The target is the BRCT domain of human DNA ligase 4.

Target sequence: SPLSMFRRHTVYLDSYAVINDLSTKNEGTRLAIKALELRFHGAKVVSCLAEGVSHVIIGEDHSRVADFKAFRRTFKRKFKILKESWVTDSIDKCELQEENQYLI

Starting nanobody, numbered sequentially along the chain: QVQLQESGGGLVQAGGSLRLSCAASGFTFSNSEMGWYRQAPGKEREFVAWIDSGGDTLYADSVKGRFTISRDNAKNTVYLQMNSLKPEDTAVYYCARLEFTGYGFRFYWGQGTQVTVSS

Co-folded model of the target and the binder:
Amino acid sequence: SPLSMFRRHTVYLDSYAVINDLSTKNEGTRLAIKALELRFHGAKVVSCLAEGVSHVIIGEDHSRVADFKAFRRTFKRKFKILKESWVTDSIDKCELQEENQYLI
Amino acid sequence: QVQLQESGGGLVQAGGSLRLSCAASGFTFSNSEMGWYRQAPGKEREFVAWIDSGGDTLYADSVKGRFTISRDNAKNTVYLQMNSLKPEDTAVYYCARLEFTGYGFRFYWGQGTQVTVSS
Repeated sequence: SPLSMFRRHTVYLDSYAVINDLSTKNEGTRLAIKALELRFHGAKVVSCLAEGVSHVIIGEDHSRVADFKAFRRTFKRKFKILKESWVTDSIDKCELQEENQYLI
Repeated sequence: QVQLQESGGGLVQAGGSLRLSCAASGFTFSNSEMGWYRQAPGKEREFVAWIDSGGDTLYADSVKGRFTISRDNAKNTVYLQMNSLKPEDTAVYYCARLEFTGYGFRFYWGQGTQVTVSS
């Protein structure tokens, strides 16, 4: 169902640049809208990288991928790291897209 | 700006010991989360040891009992004491700082120091 396509997902949206005032003023709004879209489609969207996170979503700036990989190894986490387009494409097509082509 | 400078690497025989140091500046060291990572040629960078601001530690299974991470807040320095070294410990060792800001985080990396363990 489009209304529950993300029901099994606990999602962390990378907001480092926004929190640290390193982004454009529109980025905060864009992330808030993305979070609302995910929640509308059944996801649990969290504000910290807690143990239950299953998916980390990275925007256009992939420089932080190495940091998430280091975090994952250090704290023995199992979350997947995906391009934001996985969310966008899934919602646009009203169908959860296969993760493999979006994995970073 | 955050700076991490590793030192103490070198060539050592199997069974030997080395002590790595990481001099830190540009942040409040006593509040910091620090660690050591390593990378062998052709392999991904891997976790070695971690120390939080309160002194609690975490180790990779491959180094437990042989390596000890410690910190000296007066000197803004993190150490890695490496005992009973094996050829498979050969790698570039990187000091790292993990910064938490609000709900975000970032790693800062040193430039690395080479450790080579001969058989």

All structures are predictions, and the binding outcomes are computed from them rather than measured.

## Round 1

The binder's CDR3 loop receives L98V, F100W, Y103Q and F107R. The starting design has no reliable placement on the target, so its contacts are unknown. The variant's predicted affinity comes out behind that of the start, which remains the parent sequence (the best design so far). Its placement is also uncertain, leaving the loss unexplained.

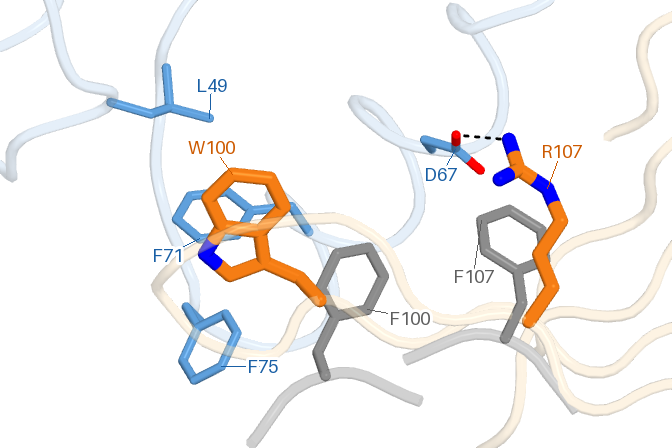
F107R and F100W with target Leu49, Asp67, Phe71 and Phe75, the parent overlaid on the variant's pose (old side chains gray, new orange, target blue). These views use one predicted model apiece and draw its polar contacts as dashes; some don't hold up in repeat predictions, and the text doesn't count them.

## Round 2

L98W, T101Y, Y103H and F105W place aromatic rings at CDR3 positions with no established contacts. If they are introduced, binding is expected to weaken. No dependable pose emerges to suggest why.

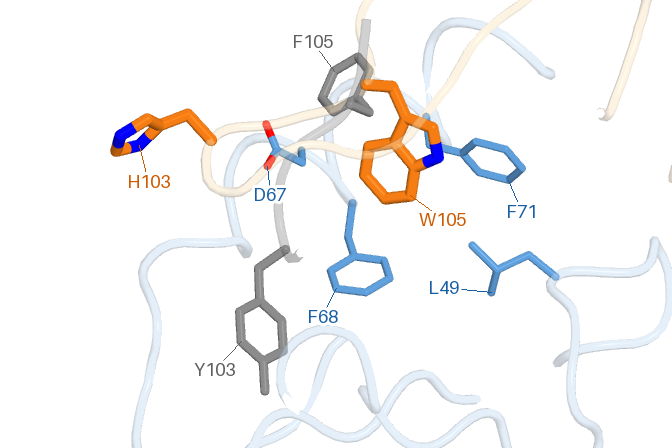
F105W and Y103H, overlaid in the variant's pose, with target Leu49, Asp67, Phe68 and Phe71.

## Round 3

E99L, F100M, F105L and R106F remove two charges and two rings from the same loop and add a ring at position 106. Predicted binding trails that of the parent sequence. This more hydrophobic loop still cannot be placed with confidence.

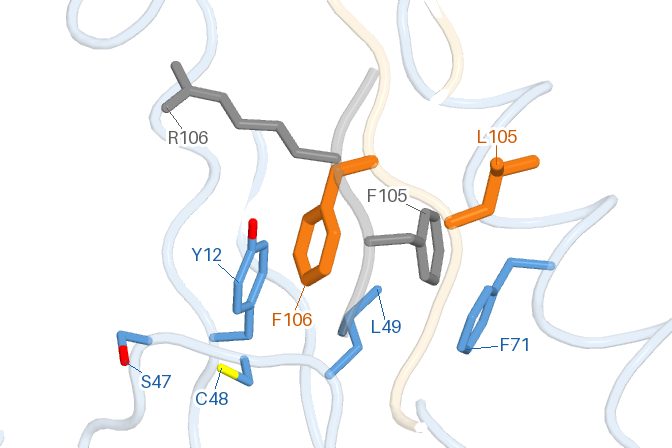
F105L and R106F, overlaid in the variant's pose, with target Tyr12, Leu49 and Phe71.

## Round 4

Y103G removes the side chain of binder Tyr103, whose contacts are undetermined. Carrying it, the nanobody is predicted to be a far stronger binder, and it becomes the parent sequence. A defined pose appears, with the Gly103 backbone hydrogen-bonded to target Tyr12. Glycine's flexibility may help this particular version of the loop settle onto the target.

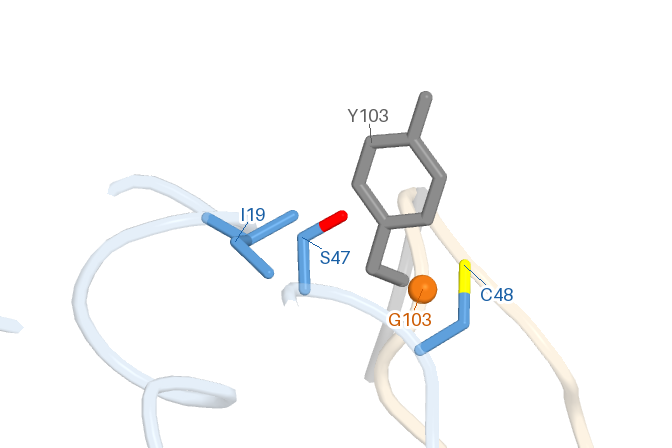
Y103G with target Ile19, Ser47 and Cys48.

## Round 5

F105Y adds a hydroxyl to binder Phe105, which rests against target Leu49, Asp67, Phe68 and Phe71 and makes a backbone hydrogen bond to target Arg64. Set against the parent sequence, computed affinity comes out far behind. The pose becomes uncertain, possibly because a hydroxyl is costly to bury in this largely nonpolar patch.

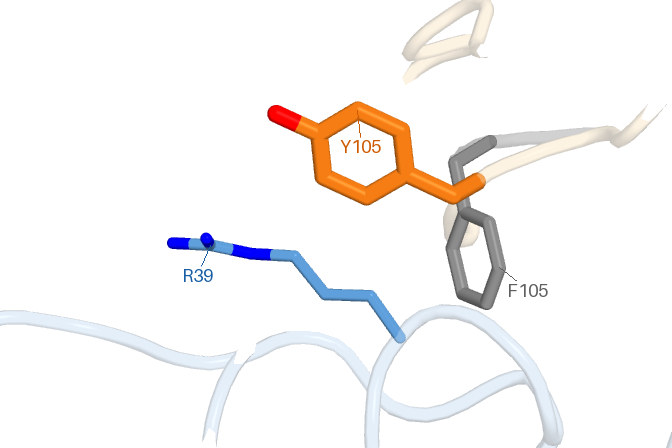
F105Y, overlaid in the variant's pose, with target Arg39.

## Round 6

F105V replaces the ring in that patch with a small branched side chain. With this mutation, binding is expected to stay about the same, and the parent sequence is retained. Val105 keeps all those contacts except the one with target Asp67, while others shift around the interface. The patch apparently does not require an aromatic ring.

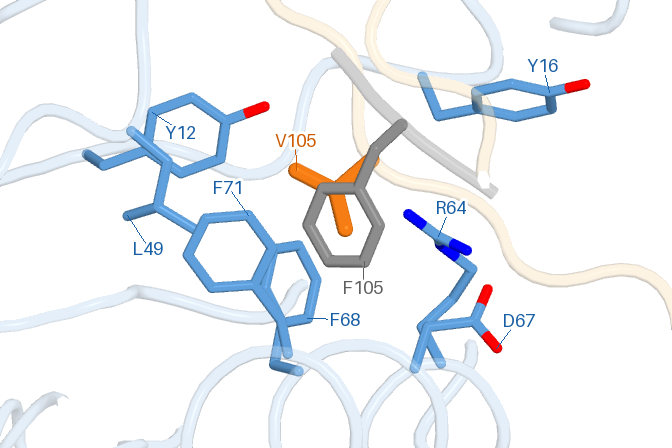
F105V with target Leu49, Arg64, Asp67, Phe68 and Phe71.

## Round 7

E99V replaces CDR3 Glu99, which hydrogen-bonds to target Tyr16. Modelled binding resembles that of the parent sequence, and the mutation is not kept. Val99 makes no persistent contact, but binder Arg106 now hydrogen-bonds to Tyr16, which may compensate.

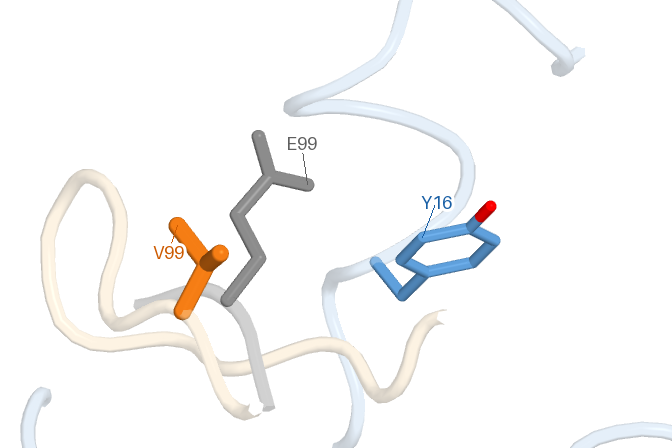
E99V with target Tyr16.

## Round 8

L58W in CDR2 accompanies E99I, G104I and F107W in CDR3. In the parent, Leu58 touches target Phe75, Glu99 bonds to target Tyr16, and Gly104 grazes target Tyr12, Tyr16 and Ile19. Binder Phe107 lies against target Asp67, Ala70 and Phe71. The variant is predicted to be a far weaker binder than the parent sequence. It has no reliable pose; the added bulk may crowd the interface, although no single mutation can be blamed.

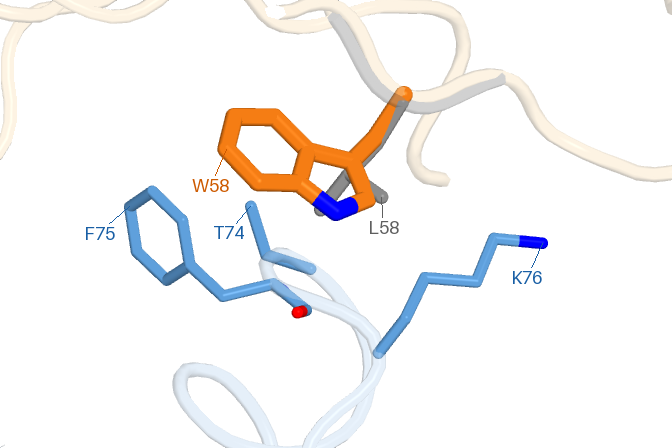
L58W, overlaid in the variant's pose, with target Thr74, Phe75 and Lys76.

## Round 9

T28I, L58K, T101S and G103Y span all three CDRs. Binder Thr28 has no lasting contact, while Leu58, Thr101 and Gly103 engage target Phe75, Asn20 and Tyr12, respectively. Predicted affinity comes out even with the parent sequence, which stays in place.

Ser101 and Tyr103 preserve the hydrogen bonds at their positions, and the tyrosine ring meets target Ser47 and Cys48. Lys58 only brushes the target, and two framework salt bridges disappear, so gains and losses may cancel. Given round 4, the accompanying mutations appear to make Tyr103 tolerable.

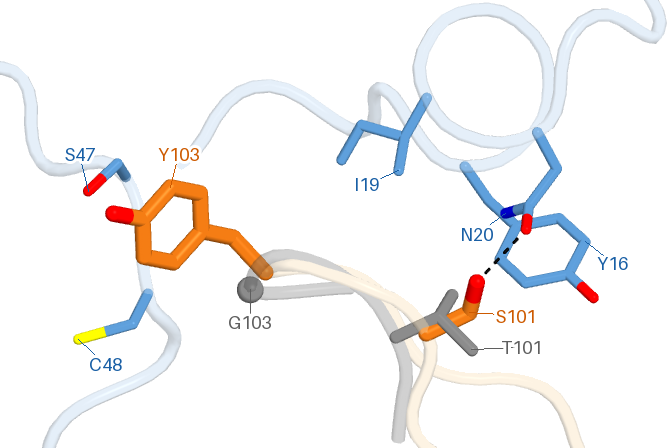
G103Y and T101S with target Asn20, Ser47 and Cys48.

## Round 10

F105P puts proline where binder Phe105 contacts target Leu49, Asp67, Phe68 and Phe71. If it is introduced, binding is predicted to improve, and the variant becomes the parent sequence. Pro105 retains the three hydrophobic partners and the backbone bond to target Arg64. The binder's Gly103 backbone now also bonds to Arg64, and Gly104 to target Tyr12. Proline plausibly fills the patch while holding the loop in a favorable shape.

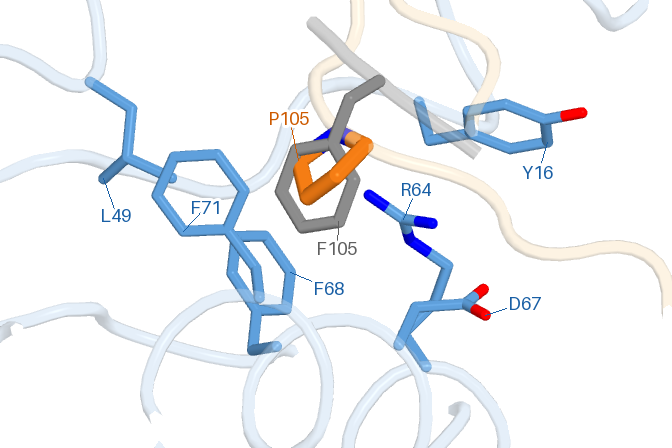
F105P with target Leu49, Arg64, Phe68 and Phe71.

## Round 11

G103Y alone replaces the binder glycine whose backbone bonds to target Arg64. Computed binding falls short of that of the parent sequence. Tyr103 lies against target Ser15, Val18 and Ile19, but its Arg64 bond is gone. In this background, the added packing seems not to repay that loss.

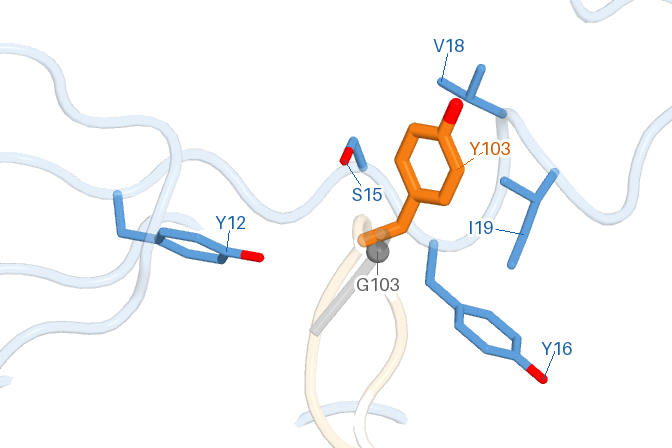
G103Y with target Ser15, Val18 and Ile19.

## Round 12

R106Y replaces CDR3 Arg106, which leans on target Tyr16. Carrying it, the nanobody is expected to bind more weakly than the parent sequence. Tyr106 still touches Tyr16, but among several nearby shifts, binder Gly103 loses its bond to target Arg64. The cost may therefore lie in a rearranged loop.

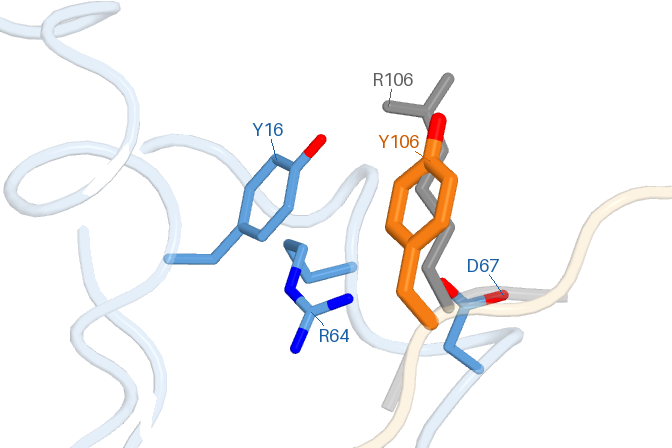
R106Y with target Tyr16, Arg64 and Asp67.

## Round 13

L58K, F100R, G102R and G103Y are combined. In the parent, Leu58 contacts target Phe75, Phe100 contacts target Phe71, Gly102 skims target Ile19, and Gly103 bonds to target Arg64. The variant's predicted affinity comes out ahead, making it the parent sequence.

Tyr103 now forms main-chain hydrogen bonds with the backbone of target Ser15 and Tyr16, and packs against both as well as Val18 and Ile19. Lys58 keeps the Phe75 contact, while the two new arginines touch the target only lightly. The backbone pairing may explain the gain, but since G103Y alone fares worse, any benefit from it presumably depends on the other mutations.

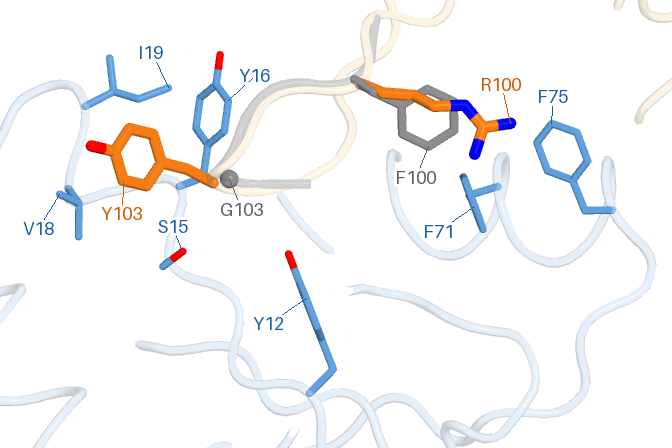
G103Y and F100R with target Ser15, Tyr16, Val18, Ile19, Phe71 and Phe75.

## Round 14

P105F restores phenylalanine where binder Pro105 sits against target Leu49, Phe68 and Phe71. With this mutation, binding is predicted to weaken, so proline stays. Phe105 keeps those contacts and adds target Asp67, but binder Tyr103 trades its backbone pairing with target Ser15 and Tyr16 for a bond to Tyr12. This again suggests that proline acts through loop shape.

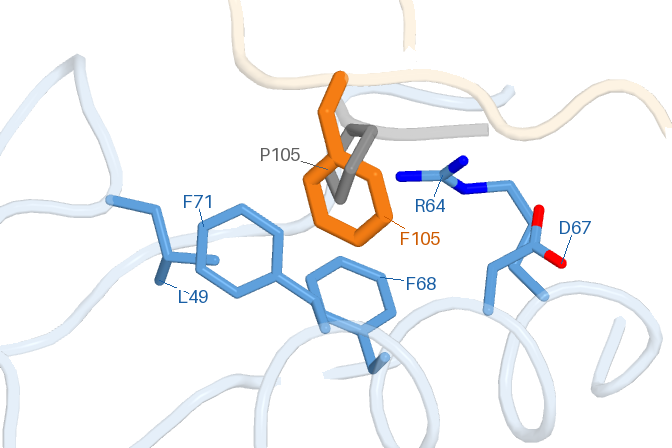
P105F with target Leu49, Arg64, Asp67, Phe68 and Phe71.

## What the predictions favor

The best design is the round 13 variant, which has a confidently modelled interface and is predicted to bind far better than the start. It carries L58K, F100R, G102R and F105P, with position 103 back to tyrosine.

Final sequence: QVQLQESGGGLVQAGGSLRLSCAASGFTFSNSEMGWYRQAPGKEREFVAWIDSGGDTKYADSVKGRFTISRDNAKNTVYLQMNSLKPEDTAVYYCARLERTRYGPRFYWGQGTQVTVSS

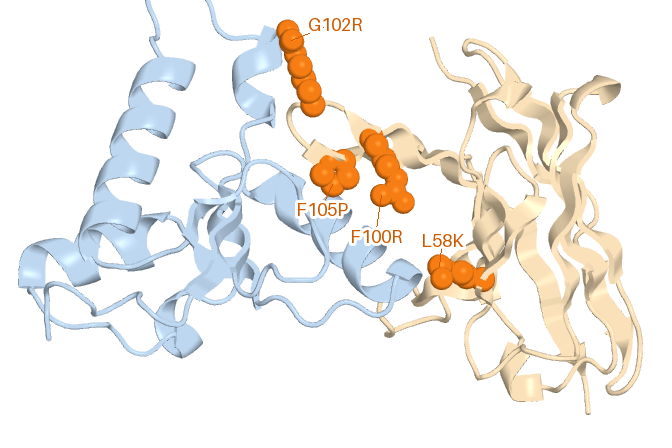
The final complex, with the target pale blue, the binder pale orange and side chains that differ from the start as orange spheres.

The predictions favor nonpolar cover for target Leu49 and the helical surface bearing Phe68, Ala70, Phe71 and Phe75, supplied by binder Pro105, Phe107, Leu98, Trp50 and Trp109. Around this core, binder Tyr37, Arg45 and Phe47 engage target Arg73 and Thr74, and the acidic Glu44 and Asp61 form salt bridges with target Arg73 and Lys76. Of these binder positions, only 105 is tested individually.

In CDR3, the models prefer a nonpolar residue at 105, ideally proline, and arginine over tyrosine at 106. Position 103 favors glycine when changed alone, but accepts tyrosine in some combinations, including one where its backbone pairs with target Ser15 and Tyr16. The predictions argue against a hydroxyl at 105 and against enlarging several interface residues at once.